Shaping a nanobody against FlbT

A methionine, with its flexible, greasy side chain, lay near the middle of a largely helical patch on the bacterial flagellar biosynthesis repressor FlbT. This patch was the target for a nanobody. Every structure and binding effect described here was predicted by computation, and none was measured.

Target sequence: MPLKLTLKPDEKVLIGTAVITNAGQKCEIIIQNTVPVVREKDIITAENADTIVKKIYHVILNMYVEPKNEPEYHEVYFKLVKELFNACPDQVVLAMIMEVSQKILEGNHYQALKKCKKLLNFEAELLANVPG

Starting nanobody: QVQLVESGGGLVQAGGSLRLSCAASGITSDDYLLGWYRQAPGKERELVAGITVSGSFTYYADSVKGRFTISRDNAKNTVYLQMNSLKPEDTAVYYCAALELSPRIRMYWGQGTQVTVSS

Predicted structure:
Amino acid sequence: MPLKLTLKPDEKVLIGTAVITNAGQKCEIIIQNTVPVVREKDIITAENADTIVKKIYHVILNMYVEPKNEPEYHEVYFKLVKELFNACPDQVVLAMIMEVSQKILEGNHYQALKKCKKLLNFEAELLANVPG
Amino acid sequence: QVQLVESGGGLVQAGGSLRLSCAASGITSDDYLLGWYRQAPGKERELVAGITVSGSFTYYADSVKGRFTISRDNAKNTVYLQMNSLKPEDTAVYYCAALELSPRIRMYWGQGTQVTVSS
Repeated sequence: MPLKLTLKPDEKVLIGTAVITNAGQKCEIIIQNTVPVVREKDIITAENADTIVKKIYHVILNMYVEPKNEPEYHEVYFKLVKELFNACPDQVVLAMIMEVSQKILEGNHYQALKKCKKLLNFEAELLANVPG
Repeated sequence: QVQLVESGGGLVQAGGSLRLSCAASGITSDDYLLGWYRQAPGKERELVAGITVSGSFTYYADSVKGRFTISRDNAKNTVYLQMNSLKPEDTAVYYCAALELSPRIRMYWGQGTQVTVSS
């Protein structure tokens, strides 16, 4: 199914393994085949992944954009999930990890990222409520 | 090797109860998350309830909170789903699941057991 993207000037998008910047005016492009696509706002880099959940999101992002190497990220994912449970043993975390992991195993890494964003929001709420 | 065998499904009238059992063999560590999923006709499979191997933490979907209880008998390696106050909306194939997190992510499924709730 072709995918139409509207790109603002200077907007970045990841298409497959390529990072593409619109160097000109606002434009539309059509991606004719199925490839990973990640908009700039949905990218968390290794350098910016400063929380456990951000690191998990970054690992899932790597699974999504490098599907041939996807199994190589599972050990890293498990290590991070274990760290998360040790830091926050919570039923919401249990559910979200089960849902994210199910999407990873279905090969639907885009949906895994979307569900992981909910976990990012939960983490942000926990960090905002840490007793002083 | 992880193997999951469900039992306890069937036909029940609304307001009734069923207890699902899952004989879960091959779970040798705490690196698993256990649960019950369900899939209604035309819908995606959804997590209904989850439990840690230790039993210390449980999860319930909002649609079943207060009506369903997940539990685990470690001595029998069995996961249970007690379903009370059943509604026609609970009609689905119910699957026992084990999510293995190490050494790599893997999901094990039972064969599924049909639960049908008549109005």

Numbering runs sequentially along each chain rather than following an antibody scheme. The methionine was the target's Met98, initially contacted by the binder's Leu33, Leu47 and Leu99. Each candidate carried swaps in the binder and was compared with the working design, the best so far.

The first candidate had methionine in place of Asp31, glutamine in place of Tyr59 and methionine in place of Leu101. As I read the prediction, this was a large loss for binding. Asp31 and Leu101 had rested on the target's Phe78, and Tyr59 on its Ala95. The variant could not be placed reliably, leaving the cause open.

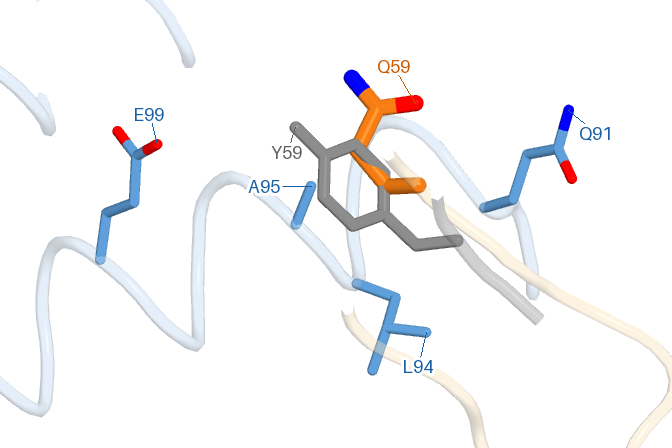
Glutamine in place of Tyr59 near the target's Gln91, Leu94 and Ala95, with the old side chain gray, the new one orange and target residues blue. Only one of the repeated predictions is pictured each time, with dashes for its possible hydrogen bonds; only those that persist from model to model count as bonds in the text.

Scoring isoleucine in place of Leu33, aspartate in place of Gly50, glycine in place of Thr52 and isoleucine in place of Pro103 suggested much poorer binding. No trustworthy complex emerged. Leu33 had met the target's Phe85, Leu94 and Met98, and Gly50 had grazed the latter two, so a charge beside this greasy patch was one possible cause.

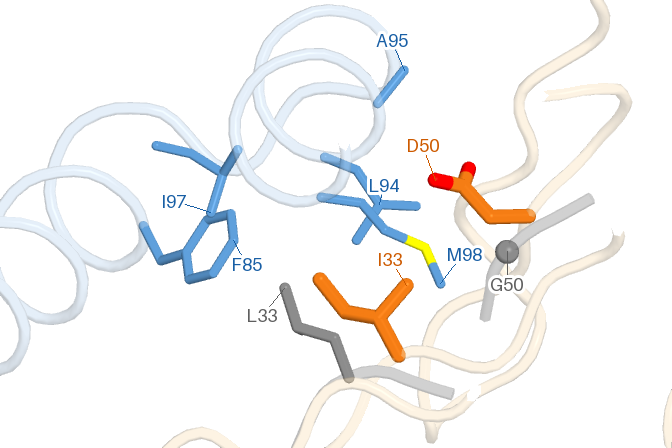
Isoleucine in place of Leu33 and aspartate in place of Gly50, with the target's Phe85, Leu94 and Met98.

With aspartate in place of Gly35, leucine in place of Ile51, isoleucine in place of Leu101 and threonine in place of Ser102, the predicted interaction suffered badly. Its geometry was uncertain. Aspartate may have been unwelcome near the target's Met98, or the branched newcomers at 101 and 102 may have fitted its Phe78 poorly.

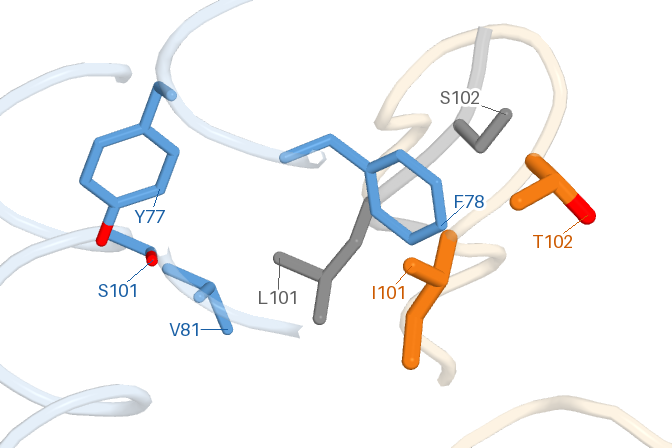
Isoleucine in place of Leu101 and threonine in place of Ser102, overlaid on the earlier pose beside the target's Tyr77, Phe78 and Val81.

When introduced alone, lysine in place of Arg106 had essentially no effect on predicted binding and was not kept. Both positively charged side chains only brushed the target's Leu105.

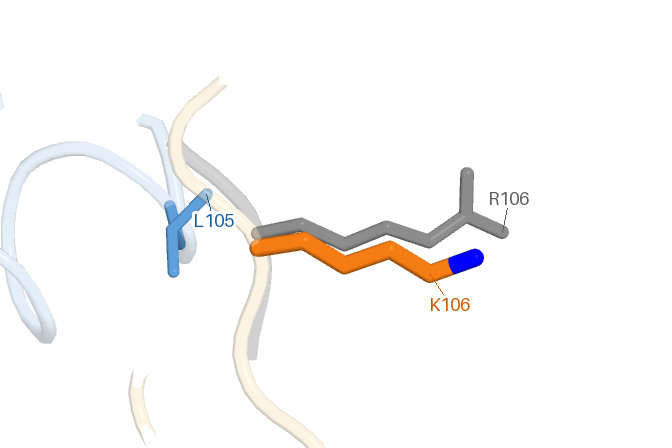
Lysine in place of Arg106, beside the target's Leu105.

Asparagine in place of Gly35 was marked as a far worse binder in the prediction. This CDR1 glycine had lain just within reach of the target's Met98, and the swap alone left no dependable pose. Glycine has no side chain, so even a neutral amide may have crowded the interface or disturbed the nanobody's fold.

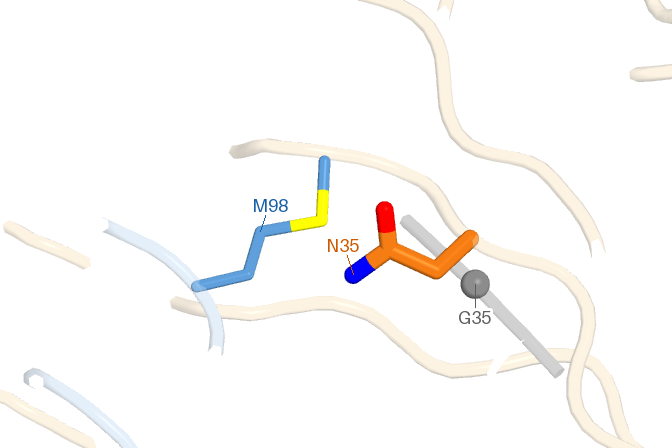
Asparagine in place of Gly35, near the target's Met98.

To my eye, tyrosine in place of Leu33, tryptophan in place of Leu101 and asparagine in place of Ser102 amounted to a large predicted loss. The leucines had lain against the target's Met98 and Phe78, respectively. Bulky rings might not have fitted, but no credible complex was available to check.

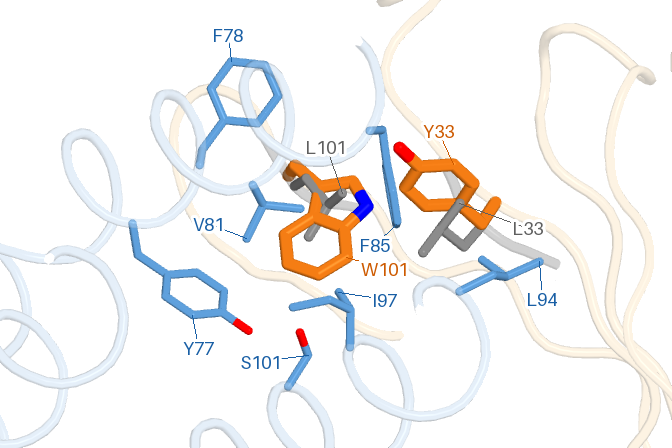
Tryptophan in place of Leu101 and tyrosine in place of Leu33, with the target's Phe78, Val81, Phe85 and Leu94.

For tyrosine in place of Gly50, valine in place of Tyr59, phenylalanine in place of Leu101 and leucine in place of Arg106, the calculation suggested much weaker binding. The pose was again unresolved. A ring at 50, where glycine had skimmed the target's Leu94 and Met98, was a plausible but unproven obstacle.

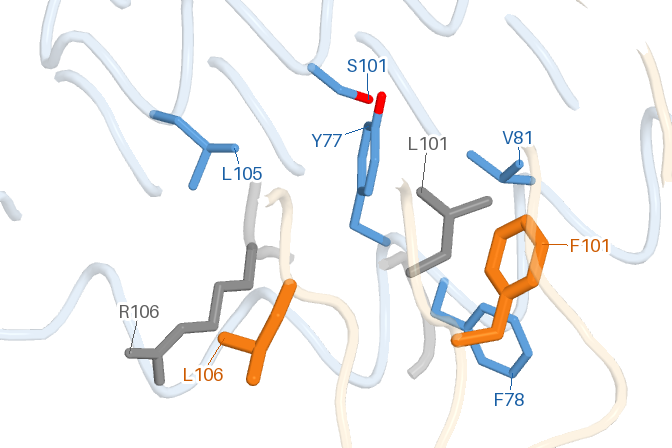
Phenylalanine in place of Leu101 and leucine in place of Arg106, overlaid on the earlier pose with the target's Phe78, Val81 and Leu105.

Given asparagine in place of Gly50, serine in place of Thr58, arginine in place of Tyr59 and tryptophan in place of Ile105, the modelled interaction deteriorated sharply. Ile105, in CDR3, had nestled among the target's His74, Tyr77, Ile104 and Leu105, with a backbone hydrogen bond to His74. Tryptophan may have been too large, although no reliable structure separated the swaps.

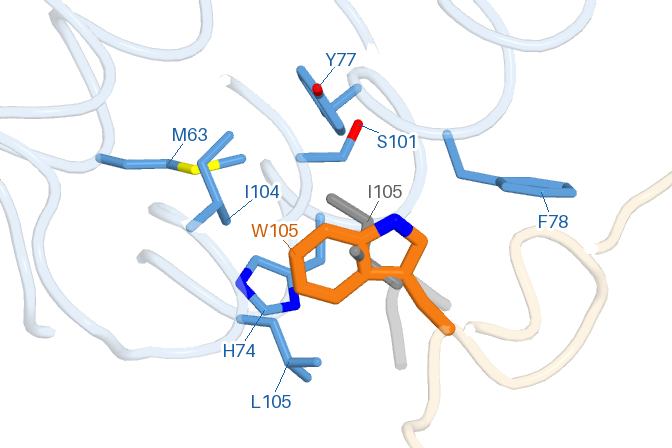
Tryptophan in place of Ile105, among the target's His74, Tyr77, Ile104 and Leu105.

Introduced into the still unchanged binder, phenylalanine in place of Tyr59 greatly improved predicted binding. This CDR2 ring had rested on the target's Ala95, and now also reached Gln91, Leu94 and Met98. The binder's Tyr37, Leu47 and Phe57 gained contacts too. Losing the hydroxyl presumably let the ring settle against nonpolar surface. This became the working design.

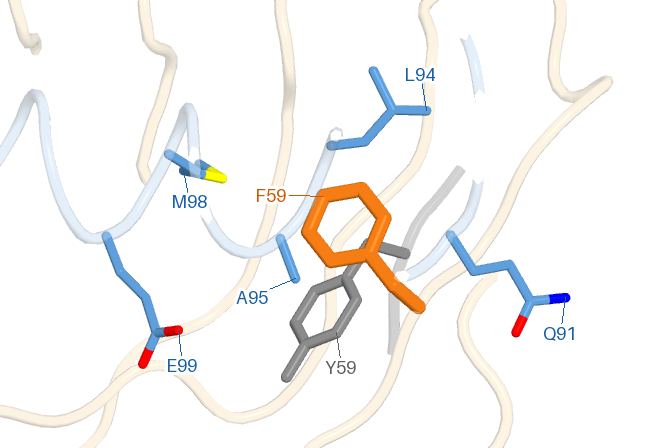
Phenylalanine in place of Tyr59, with the target's Gln91, Leu94, Ala95 and Met98.

Phenylalanine in place of Tyr32, tyrosine in place of Phe57 and phenylalanine in place of Leu101 earned the verdict of a better predicted binder. Position 32 had no steady contact before or after, and 57 stayed on the target's Pro89 and Leu94. Residue 101, by now against the target's Phe85, added Val81 and Lys82. Broader packing may have helped, but no swap was isolated. All three were carried forward.

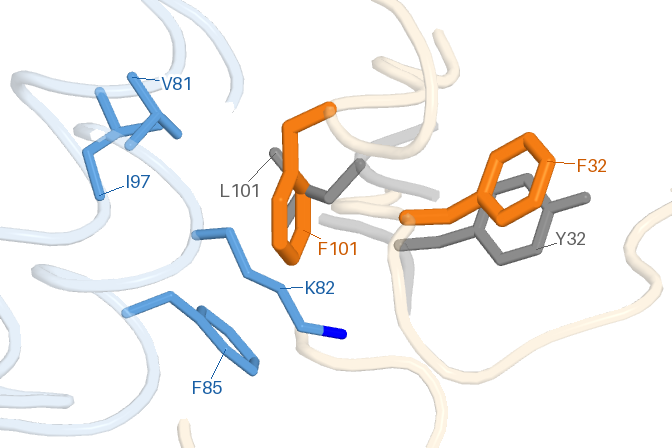
Phenylalanine in place of both Leu101 and Tyr32, with the target's Val81, Lys82 and Phe85.

I read valine in place of Leu33, valine in place of Thr58, phenylalanine in place of Ile105 and tyrosine in place of Arg106 as a predicted loss. The shorter Val33 kept the target's Met98 but lost Ile97, and the binder's Tyr37 lost a hydrogen bond to the Met98 backbone. Phe105 traded the target's Phe78 for His74, Ser101 and Ile104, while 58 and 106 stayed peripheral. Looser central packing perhaps outweighed the new contacts.

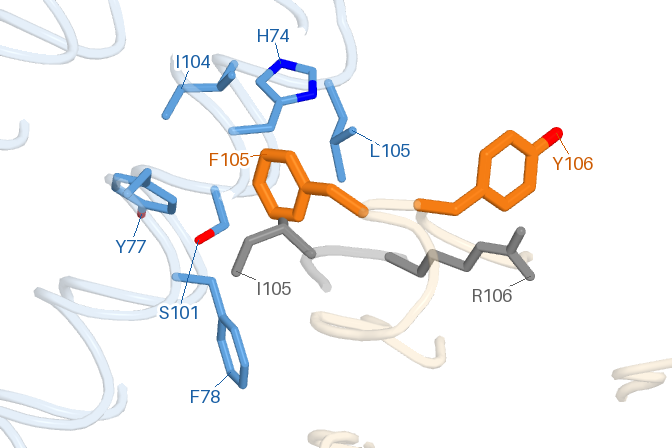
Phenylalanine in place of Ile105 and tyrosine in place of Arg106, with the target's His74, Tyr77 and Leu105.

Evaluating glutamine in place of Ile51, isoleucine in place of Tyr57, arginine in place of Thr58 and tyrosine in place of Phe59 suggested better binding. Ile57 kept the target's Pro89 and Leu94 and added Phe85 and Asp90, while Gln51 and Arg58 made only glancing contact. The restored Tyr59 gave up Leu94 and Met98, but the binder's Tyr60 gained a backbone hydrogen bond to the target's Gln91. CDR2 may have found a better seat overall. This became the working design.

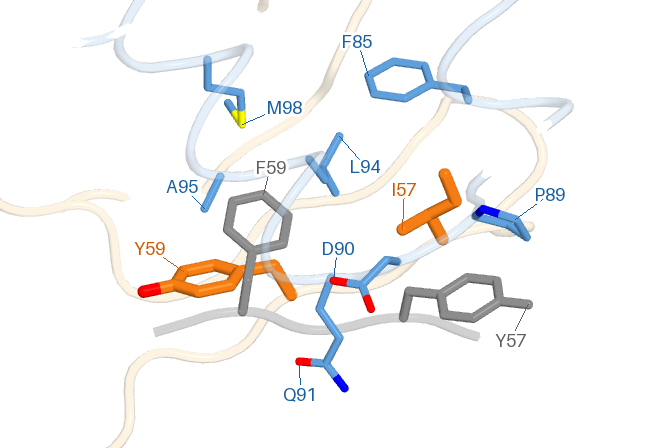
Isoleucine in place of Tyr57 and tyrosine in place of Phe59, with the target's Phe85, Pro89, Leu94 and Ala95.

With leucine in place of Gly35, lysine in place of Ile57, threonine in place of Arg58 and valine in place of Tyr59, the computed interaction suffered heavily. No convincing pose remained. The set removed both Ile57's greasy packing and the ring on the target's Ala95, and again put a side chain at 35.

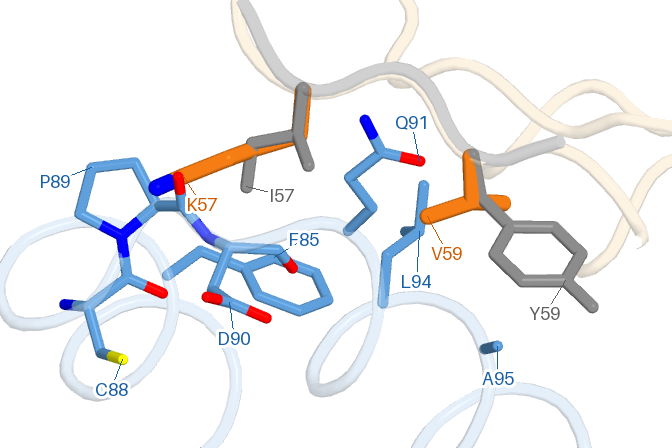
Lysine in place of Ile57 and valine in place of Tyr59, overlaid on the earlier pose with the target's Phe85, Pro89 and Ala95.

On its own, leucine in place of Phe101 left predicted binding about the same and was not adopted. The ring had touched the target's Tyr77, Phe78, Val81 and Ile97, whereas leucine met only Phe78. The extra contacts apparently added little here, which cautioned against crediting Phe101 with the earlier gain.

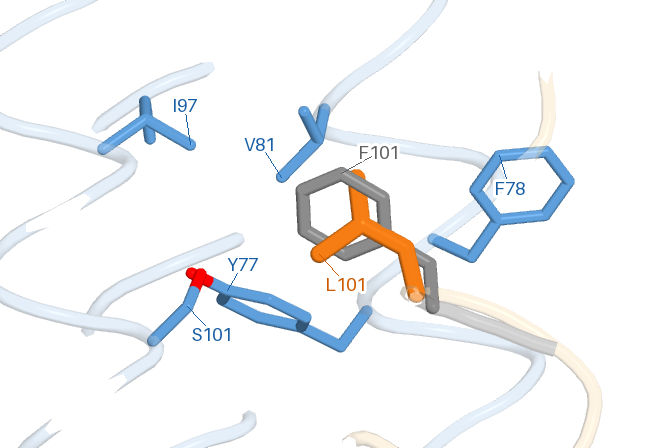
Leucine in place of Phe101, with the target's Tyr77, Phe78, Val81 and Ile97.

Lysine in place of Ile57, isoleucine in place of Leu99 and tryptophan in place of Phe101 were together rated a far worse binder by prediction. Lys57 hydrogen-bonded to the backbone of the target's Phe85 and Cys88 but left Pro89, Asp90 and Leu94. Ile99 kept the target's Met98 and Ser101, while Trp101 exchanged Tyr77 and Ile97 for Phe85. The binder's Tyr37 also lost its hydrogen bond to the target's Gln102. The new polar bonds probably could not repay these losses.

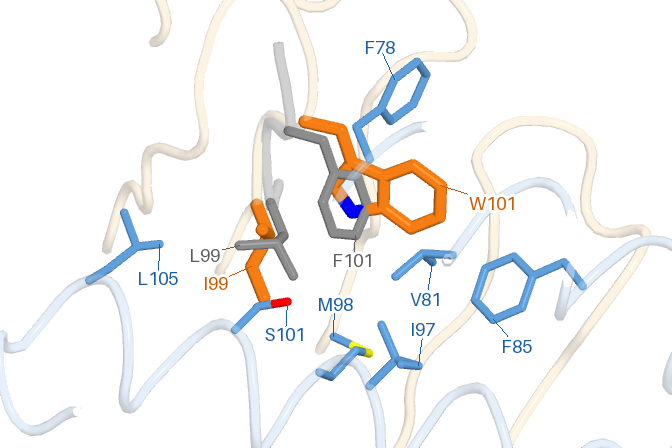
Tryptophan in place of Phe101 and isoleucine in place of Leu99, with the target's Phe78, Val81, Phe85 and Met98.

The best design was therefore the twelfth candidate, carrying Phe32, Gln51, Ile57, Arg58 and Phe101. It had a confidently modelled interface and was predicted to bind far better than the start.

Final nanobody: QVQLVESGGGLVQAGGSLRLSCAASGITSDDFLLGWYRQAPGKERELVAGQTVSGSIRYYADSVKGRFTISRDNAKNTVYLQMNSLKPEDTAVYYCAALEFSPRIRMYWGQGTQVTVSS

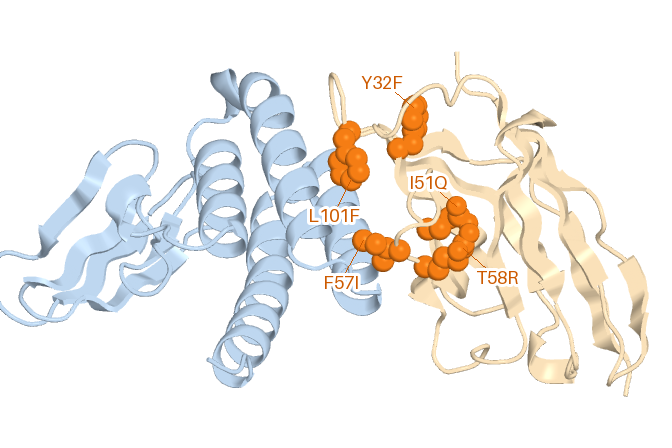
The final complex, with the target pale blue, the binder pale orange and side chains differing from the start as orange spheres.

Overall, the predictions favored nonpolar cover for this site. The binder's Leu33, Leu47 and Leu99 surrounded the target's Met98, Ile57 lay across its Phe85, Pro89 and Leu94, and Ile105 sat by its His74 and Tyr77. Position 59 favored an aromatic ring over the target's Ala95, with phenylalanine beating tyrosine in the only isolated comparison. Position 101 accepted leucine or phenylalanine against the target's Phe78. Polar links completed the interface, from the binder's Tyr37, Tyr60, Ser102 and Arg104 to the target's Gln102, Gln91, Glu75 and Glu70, respectively.

The clearest thing to avoid was a side chain at binder position 35. On weaker evidence, drawn only from combined swaps, the predictions also favored keeping Gly50 and Leu33, and avoiding lysine at 57, nonaromatic residues at 59 and tryptophan at 101 or 105.